# Reading substitutions in an antibody against a DUF4417 protein

The target is a DUF4417 domain-containing protein from Bacteroidales, possibly just one domain of it.

Target sequence: MYNGELYIPDCLFPTDNPLEIPCLLSDVQPQYIEIPFYCFGEQARTTNMNGRGTLHFYTDDYRFRSIYEKPEKILKYNPGSIIEPNFSLSNDTPIAFGMQAIYKKRFLARAMQEKGIGVFVDLNVAPKFYKLNLMGVPKVTHHSPQEGVQTD

Starting antibody Fv: VH: QVQLQESGPGLVKPSETLSLTCTVSGGSISSNNYNWGWIRQPPGKGLEWIGSIRGTGSTFYNPSLKSRVTISVDTSKNQFSLKMNSMTAADTAVYYCARLLGKYVNVVTPSFVLAFEYWGQGTLVTVSS VL: QSALTQPPSVSGAPGQRVAISCTGSSANSSVGGGVHWYQQLPRTAPKLLIYGGDFLPSGVPDRFSGSQSGTSASLVITGLQPEDEADYFCQSFDMKLNRFVFGTGTKVTVL

In silico complex, binder last:
């Protein structure tokens, strides 16, 4: 439903932050990514992922602009998991608009978790938004393959 | 530590089917956390991914080879296998099995890593008429 | 076009710095999703050397380092040693084409 020019979803999720950004569920977050990858809006309309693989949104924003209002478009793919829609955020984006974009993707992510779909957080935001982009993201155990360390 | 070892014939006649097995030790193949892959390298040339399988049996193949490749898993023997039909001289290569790392990292970039962290020693397969 | 491009060879004297580039085409811009590096010593299997652009597995000397940006990645060897003479391959996963893409390979020669 809309409140003036803004869409407000019928269902709201729990929050733990002053921005009321939804919390993701930690118990159902997948530890390992599943191939193949599918790109939203670049696949045939009849594409069925059969509960496997990972749907992502690394494409032009116009292809998924309406997804916040129409999350059933994700469900039609029948994905195993998704990467959060990466609504574009640049250093030129006003903070208020960035908060809206982060809210929308985190809401969609939580809604997909409620449907049994795995979710990977989208971290592709400008540095201006690094801290804000963590709102609603649960702590997860870091996986260190082969005990590796980061090089400088 | 996880170790992988390829086994199978080193010589295959043209048009016949290659059958290779990878035995995994020091870890369980039945976990759904890992993918197990086959990669080949023609002598003196680069690497080509053939396909992969999860411990649950879900497969994913290189589209250029998909029509003649089958990968399977036997969790009771901690093994996974490669079958490749209609072999030709162009398929002569060293065949490797490997464990794919497909990790999700805690909110840092990159969010996911798709790399082959453990490799078998490789086995040369020659296709000769 | 589906391959990652590397220089065919680089060389350096012991103790010197060498760098190996790895570039994807715009159609294979999956390099930004994590570029990995493998060392292949003569007649041996490849060994994972760098993952995620700049992470170093346990047991790999810290003279190896990596970086990546956009469609490009780099492997740097400082303090080059005779045992570093090998073939080096980069690798990424192309999310659009759904395939693992290996680089063309670089032979490092220690003079």
């Amino acid at each position: 439903m809309y409140n003036g020019e803004l869409y407000i979803p019928d269902c709201l999720f729990p929050t733990d932050n002053p921005l009321e950004i939804p919390c993701l569920l930690s118990d159902v977050q997948p530890q390992y990514i599943e191939i193949p990858f599918y790109c939203f809006g670049e696949q045939a309309r009849t594409t069925n992922m059969n509960g496997r693989g990972t749907l992502h949104f690394y494409t032009d924003d116009y292809r998924f602009r309406s997804i916040y209002e129409k999350p059933e478009k994700i469900l039609k793919y029948n994905p195993g998991s998704i990467i959060e829609p990466n609504f574009s955020l640049s250093n030129d984006t006003p903070i208020a608009f960035g908060m809206q974009a982060i809210y929308k993707k985190r809401f969609l992510a939580r809604a997909m978790q409620e449907k049994g779909i795995g979710v990977f957080v989208d971290l592709n935001v400008a540095p201006k938004f690094y801290k804000l982009n963590l709102m609603g993201v649960p702590k997860v155990t870091h996986h260190s393959p082969q005990e590796g360390v980061q090089t400088d | 530590q996880v170790q992988l070892q390829e086994s199978g014939p080193g010589l295959v006649k043209p048009s016949e089917t290659l059958s290779l097995t990878c035995t995994v030790s020091g870890g369980s193949i039945s976990s759904n956390n890992y993918n197990w892959g086959w990669i080949r390298q023609p002598p003196g040339k680069g690497l080509e991914w053939i396909g992969s399988i999860r411990g649950t049996g879900s497969t994913f193949y290189n589209p250029s080879l998909k029509s003649r490749v089958t990968i399977s898993v036997d969790t009771s023997k901690n093994q996974f296998s490669l079958k490749m039909n209609s072999m030709t001289a162009a398929d002569t290569a060293v065949y490797y099995c490997a464990r794919l790392l497909g990790k999700y990292v805690n909110v840092v970039t990159p969010s996911f890593v798709l790399a082959f962290e453990y490799w078998g020693q490789g086995t040369l397969v020659t296709v000769s008429s | 076009q589906s391959a990652l491009t590397q220089p065919p060879s680089v060389s350096g004297a012991p103790g010197q710095r060498v760098a190996i580039s790895c570039t994807g085409s715009s159609a294979n811009s999956s390099v930004g999703g994590g570029v990995h590096w493998y060392q292949q010593l003569p007649r041996t299997a490849p060994k994972l050397l760098i993952y995620g652009g700049d992470f170093l597995p346990s047991g790999v000397p810290d003279r190896f380092s990596g970086s990546q940006s956009g469609t490009s990645a780099s492997l740097v060897i400082t303090g080059l040693q005779p045992e570093d003479e090998a073939d080096y391959f980069c690798q990424s996963f192309d999310m659009k084409l759904n395939r693992f893409v290996f680089g063309t390979g670089t032979k490092v020669t220690v003079l």

The site centres on the target's Q31 to F37 stretch, which the starting antibody meets largely through CDR-H3 and CDR-L3. Numbering is sequential along each chain. Antibody residues carry VH or VL; unlabelled residues belong to the target.

All structures and binding effects here are computed, so treat them as reasonable guesses rather than measurements. The parent sequence is always the best design so far.

## Variant 1

Q: VH Y104 contacts Q29, Q31 and F120, and VH N106 hydrogen-bonds to the V140 backbone. Is Y to F at position 104, with N to S at position 106, predicted to strengthen or weaken binding?

A: Neither; predicted binding stays about the same. VH F104 rests against F120 and V121, while VH S106 grazes L123. Nonpolar contact may offset the lost hydrogen bonds.

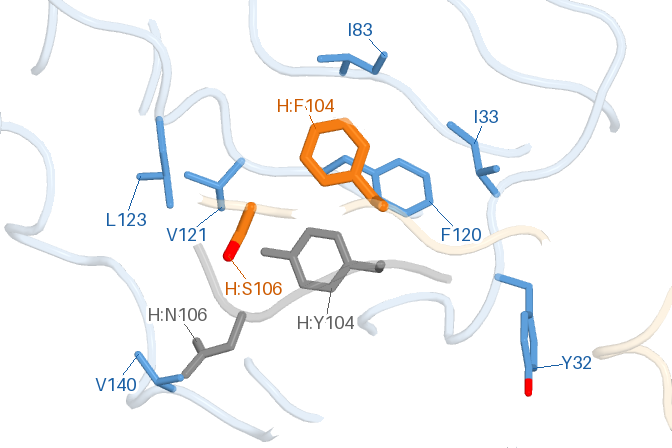
VH Y to F at position 104 and N to S at position 106 near F120, V121 and V140, with old side chains gray, new ones orange and target residues blue. In every panel, a dashed line is a polar contact in that particular model; the description keeps to bonds found in a majority of the models.

## Variant 2

Q: VL D54 and VL S58 lack steady target contacts. How would you classify D to I at position 54 with S to F at position 58: affinity-enhancing, affinity-reducing or neutral?

A: Neutral, by prediction. Neither hydrophobic replacement finds a lasting partner.

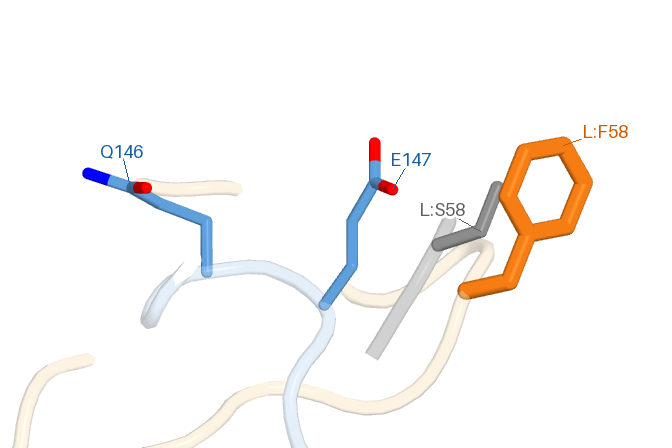
VL S to F at position 58, with Q146 and E147.

## Variant 3

Q: VH L114 lies against I33, I35 and F37, and VH Y104 against Q29, Q31 and F120. Suppose L to Y at position 114 and Y to Q at position 104 were present. Would this be a poorer binder?

A: Yes, a far poorer one in the prediction, with no reliable placement on the target. Losing one ring or crowding another into the hydrophobic patch could be responsible.

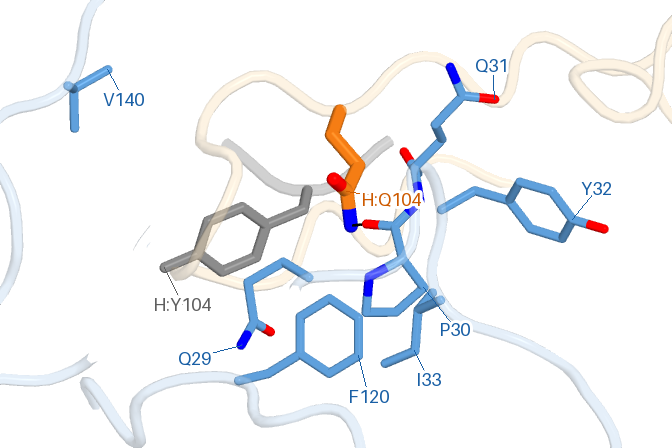
VH Y to Q at position 104, with Q29, Q31 and F120.

## Variant 4

Q: The VH E117 backbone hydrogen-bonds to Q146. Would E to S at position 117 disrupt binding?

A: No, predicted binding looks undisturbed. VH S117 loses touch as the antibody shifts, but VH L101 and VL Y51 reach V149, and VH V107 reaches P145, perhaps compensating.

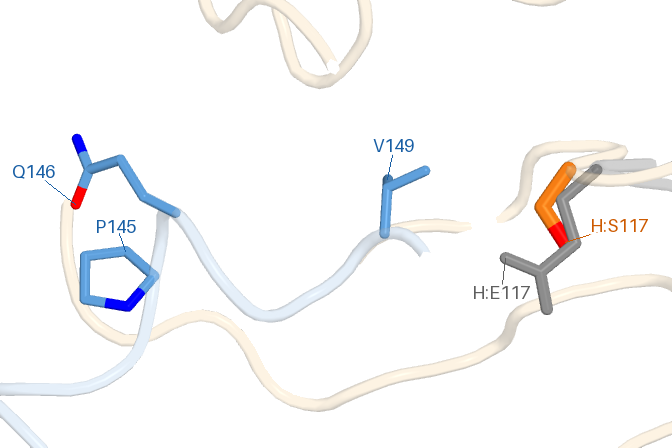
VH E to S at position 117, with P145, Q146 and V149.

## Variant 5

Q: VL F93 sits against I35 and F37. Is F to W at position 93 predicted to strengthen or weaken binding?

A: It is predicted to weaken it greatly. VL W93 keeps both partners, but the antibody moves and VL N98 loses P36. The larger ring probably overfills a snug space.

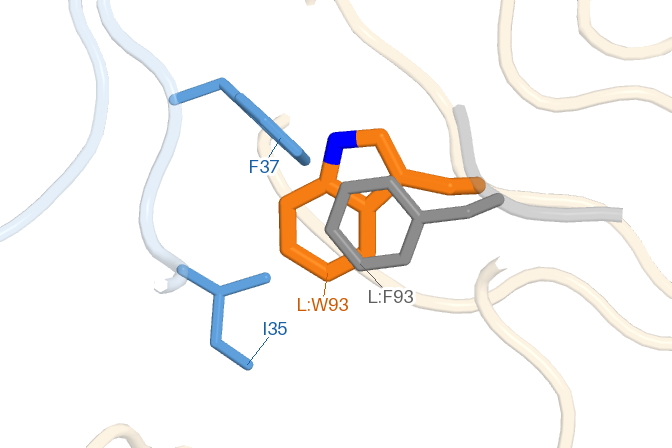
VL F to W at position 93, with I35 and F37.

## Variant 6

Q: VL N98 touches P36 and hydrogen-bonds to the F37 backbone. Is N to D at position 98 affinity-enhancing, affinity-reducing or neutral?

A: Strongly affinity-reducing in the model, which finds no convincing docked arrangement. Aspartate has a similar shape but replaces a hydrogen-bond donor with a negative charge, likely a poor match for this backbone.

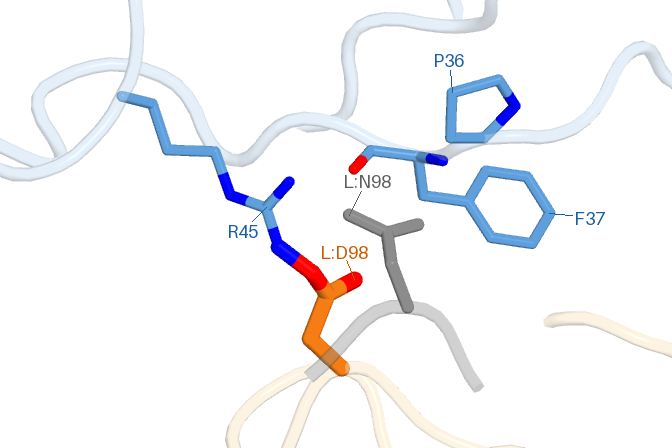
VL N to D at position 98, with P36, F37 and R45.

## Variant 7

Q: VH Y34 rests on and hydrogen-bonds to Y32. Suppose Y to V at position 34 were present. Would binding be poorer?

A: No, it is predicted to be about as good. VH V34 makes no lasting contact and VH F112 loses I83. New salt bridges, VH R54 to E34 and VL K96 to E42, may balance this.

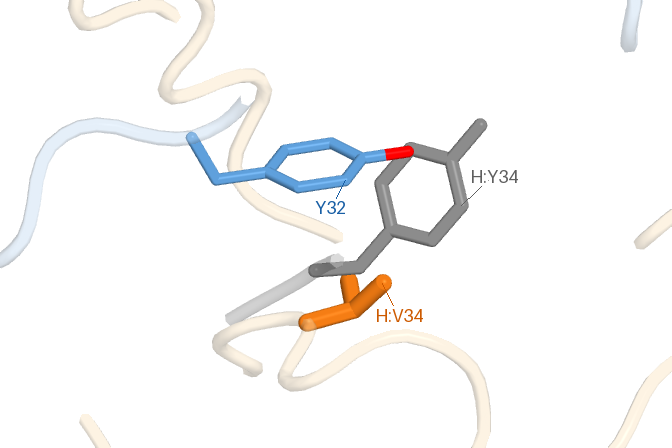
VH Y to V at position 34, with Y32.

## Variant 8

Q: VH N106 bonds to the V140 backbone, and VH F112 contacts I33, F37 and I83. Would N to P at position 106 with F to I at position 112 disrupt binding?

A: No, it enhances predicted binding, and this variant becomes the parent sequence. In a shifted pose, VH P106 meets V121 and L123, and VH I112 retains I33 and F37. VH Y104 gains I33 and I83, while VH L114 releases I33. Proline may stiffen the loop and isoleucine may make room for the tyrosine, but their contributions cannot be separated.

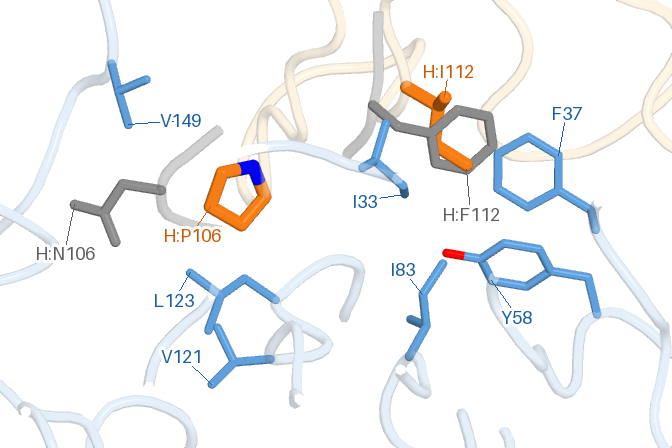
VH N to P at position 106 and F to I at position 112, with I33, F37, V121 and L123, the old binder overlaid on the new pose.

## Variant 9

Q: VH T109 only brushes N124. Is T to P at position 109 predicted to strengthen or weaken binding?

A: It is predicted to strengthen it, and the substitution joins the parent sequence. VH P109 still only brushes N124, but VH V108 now settles against it. The benefit probably comes from restraining the loop in a useful shape.

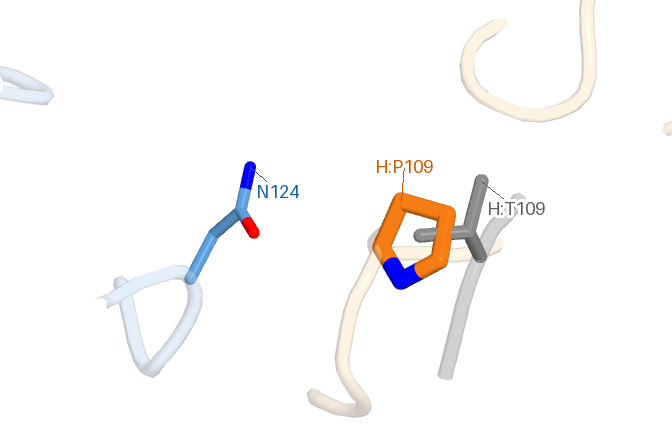
VH T to P at position 109, with N124.

## Variant 10

Q: VL S30 has no steady partner on the target. Is S to G at position 30 affinity-enhancing, affinity-reducing or neutral?

A: Neutral, as modelled. Glycine also stays clear, so there is apparently little to lose.

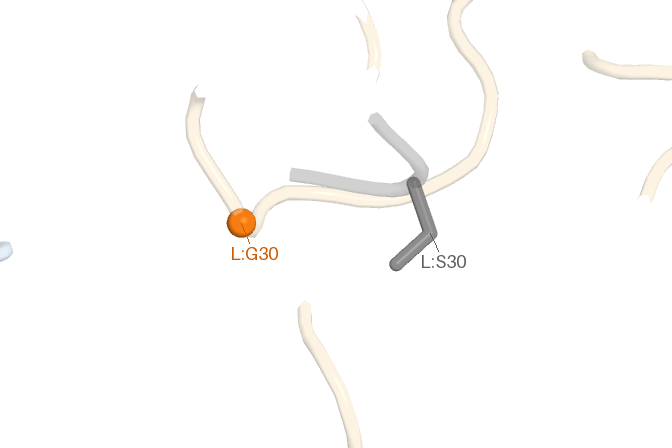
VL S to G at position 30, the old binder overlaid on the new pose, with no target residue close enough to draw.

## Variant 11

Q: VH P106 now contacts L123 and H143, and VH L114 contacts I35 and F37. Suppose P to D at position 106 and L to N at position 114 were present. Would this be a poorer binder?

A: Yes, predicted binding is far poorer, and no trustworthy pose emerges. Both substitutions put polar groups beside hydrophobic residues, so either could be costly.

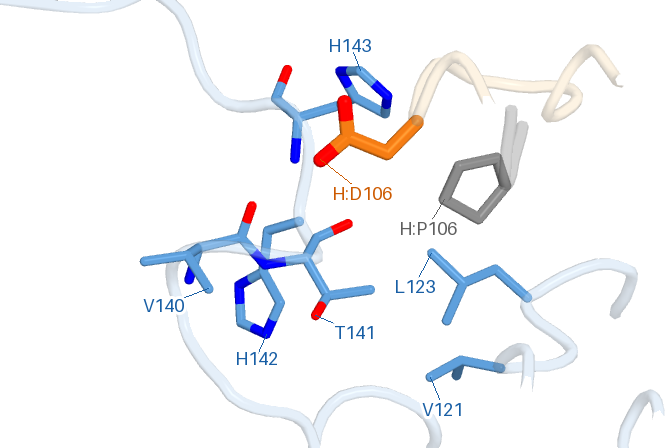
VH P to D at position 106, overlaid on the parent's pose, with V121, L123 and H143.

## Variant 12

Q: VH N33 touches Q31, and VH L100 touches Y32. Would N to L at position 33 with L to M at position 100 disrupt binding?

A: No, computed binding is about unchanged. VH L33 keeps Q31, while VH M100 only skims Y32. These contacts seem to tolerate some variation.

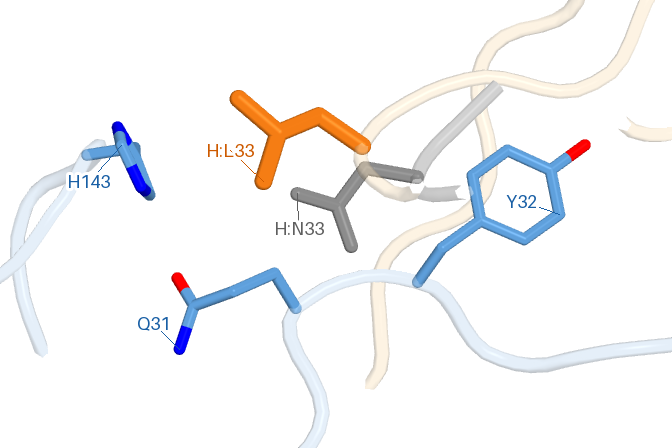
VH N to L at position 33, with Q31, Y32 and H143.

## Variant 13

Q: VH N35 hydrogen-bonds to Y32. VH Y104 now nestles among I33, I83, F120 and V121, bonding to the V121 backbone. Is N to Y at position 35 with Y to F at position 104 predicted to strengthen or weaken binding?

A: It is predicted to weaken it. VH Y35 trades Y32 for I35, including a backbone hydrogen bond, and VH F104 loses V121. VH N33 also loses Q31, and VH T59 loses R52. The tyrosine hydroxyl, apparently dispensable in variant 1, may matter in this pose, though position 35 could also be responsible.

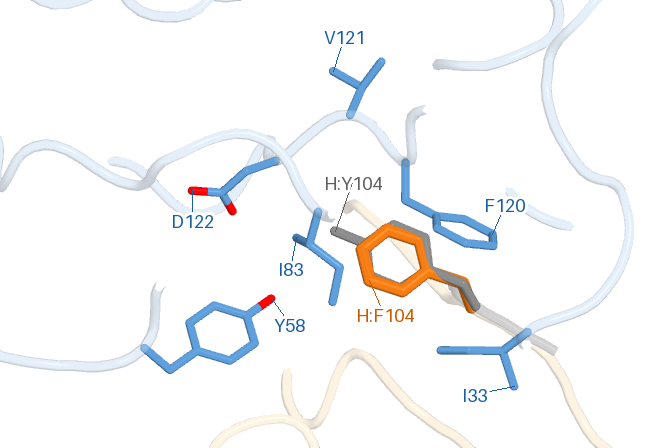
VH Y to F at position 104, with I33, I83, F120 and V121.

## Variant 14

Q: VH Y104 has those same four partners. Is Y to V at position 104, alone, affinity-enhancing, affinity-reducing or neutral?

A: Strongly affinity-reducing, by prediction. VH V104 keeps only F120. VH L114 regains I33, but the VH R54 salt bridge to E34 and the VH V108 contact with N124 disappear. Valine is likely too short to span this pocket, and its side chain cannot hydrogen-bond.

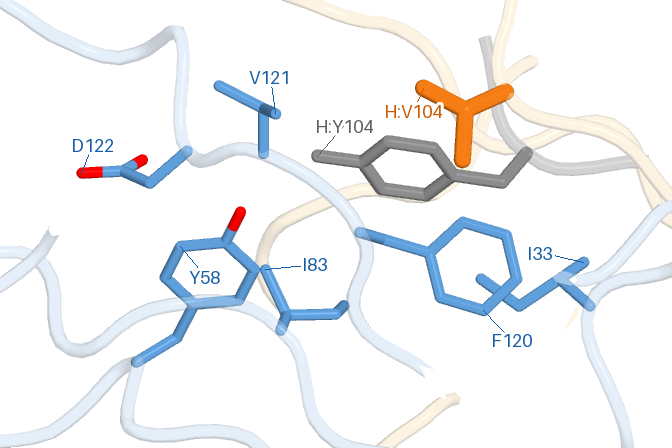
VH Y to V at position 104, with I33, I83, F120 and V121.

## Variant 15

Q: VH G102 pairs backbone to backbone with I33, and VH P110 leans on N124. Suppose G to A at position 102 and P to R at position 110 were present. Would binding be poorer?

A: Yes, far poorer in the prediction. VH A102 keeps the bond and adds contact with I33, but VH R110 finds no steady partner. The pose shifts, and despite gains at Q31's backbone and L123, VH Y104 loses I83 and VH S58 loses R52. Either the added methyl or the lost proline could distort the loop.

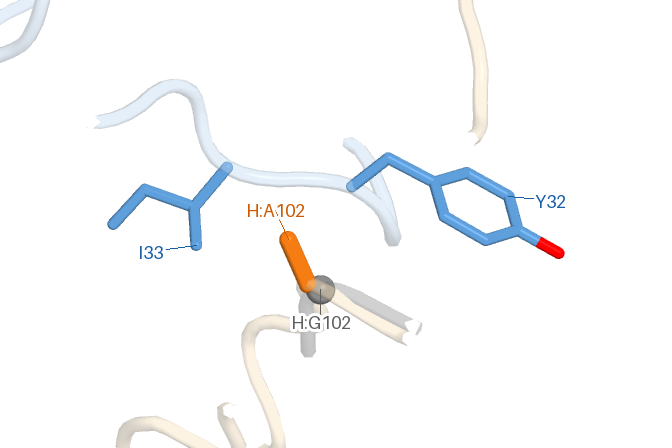
VH G to A at position 102, with Y32 and I33.

## Variant 16

Q: VH Y104 bonds to V121 from its hydrophobic pocket, and VH P110 contacts N124. Would Y to F at position 104 with P to R at position 110 disrupt binding?

A: Yes, predicted binding is severely disrupted. VH F104 keeps I33, I83 and F120 but loses V121, and VH R110 leaves N124. The antibody shifts and VH T59 loses R52. Two supports for CDR-H3 seem to go at once.

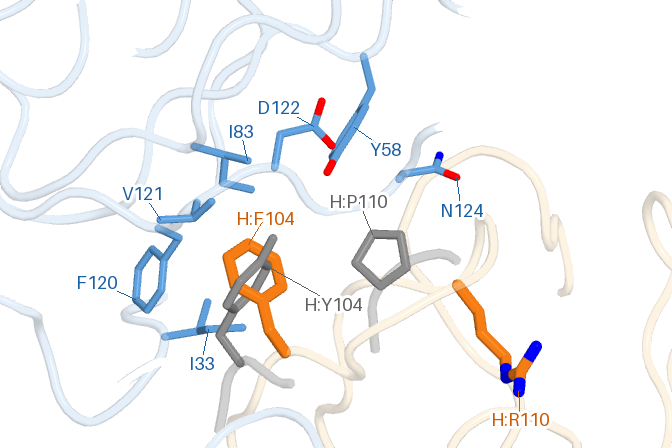
VH Y to F at position 104 and P to R at position 110, with F120, V121 and N124.

## Variant 17

Q: VH P110 rests on N124. Is P to R at position 110, alone, predicted to strengthen or weaken binding?

A: It is predicted to weaken it, though less than variants 15 and 16. VH R110 again lacks a partner. The shifted pose breaks the VH S58 and VH T59 bonds to R52 and brings VH R54 near that like charge. Proline probably holds the loop in shape. The comparison suggests that alanine at VH 102 and phenylalanine at VH 104 each add a further penalty alongside this arginine.

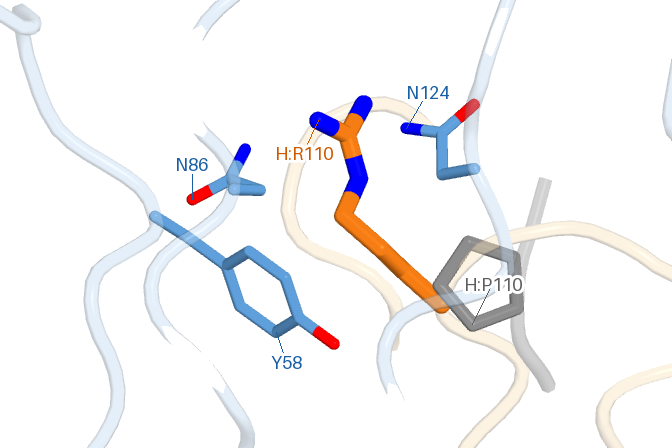
VH P to R at position 110, with Y58, N86 and N124.

## What this target wants

The best design is variant 9, carrying N to P at position 106, T to P at position 109 and F to I at position 112, all in VH. Its modelled interface is confident, and its predicted binding is far better than the starting antibody's.

Final sequence: VH: QVQLQESGPGLVKPSETLSLTCTVSGGSISSNNYNWGWIRQPPGKGLEWIGSIRGTGSTFYNPSLKSRVTISVDTSKNQFSLKMNSMTAADTAVYYCARLLGKYVPVVPPSIVLAFEYWGQGTLVTVSS VL: QSALTQPPSVSGAPGQRVAISCTGSSANSSVGGGVHWYQQLPRTAPKLLIYGGDFLPSGVPDRFSGSQSGTSASLVITGLQPEDEADYFCQSFDMKLNRFVFGTGTKVTVL

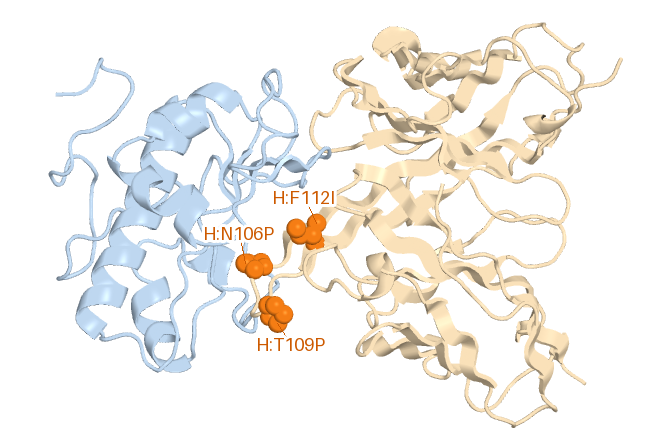
The final complex, with the target pale blue, the binder pale orange and side chains that differ from the start as orange spheres.

The predictions favor well-fitted hydrophobic side chains over I33, I35 and F37: isoleucine at VH 112, leucine at VH 114 and phenylalanine at VL 93. They favor tyrosine at VH 104, filling the pocket by I83 and F120 and bonding to V121, and neutral asparagine at VL 98 beside the F37 backbone. CDR-H3 fares best with glycine at VH 102 and prolines at VH 106, 109 and 110, the prolines lying along L123 and N124. The evidence for VH 102, 106, 112 and 114 comes from paired substitutions.

The predictions disfavor tryptophan at VL 93, aspartate at VL 98, a small side chain at VH 104, arginine at VH 110 and polar replacements along the hydrophobic patch. The substitutions tried at VL 30, 54 and 58, which make no steady contact, offer no predicted gain.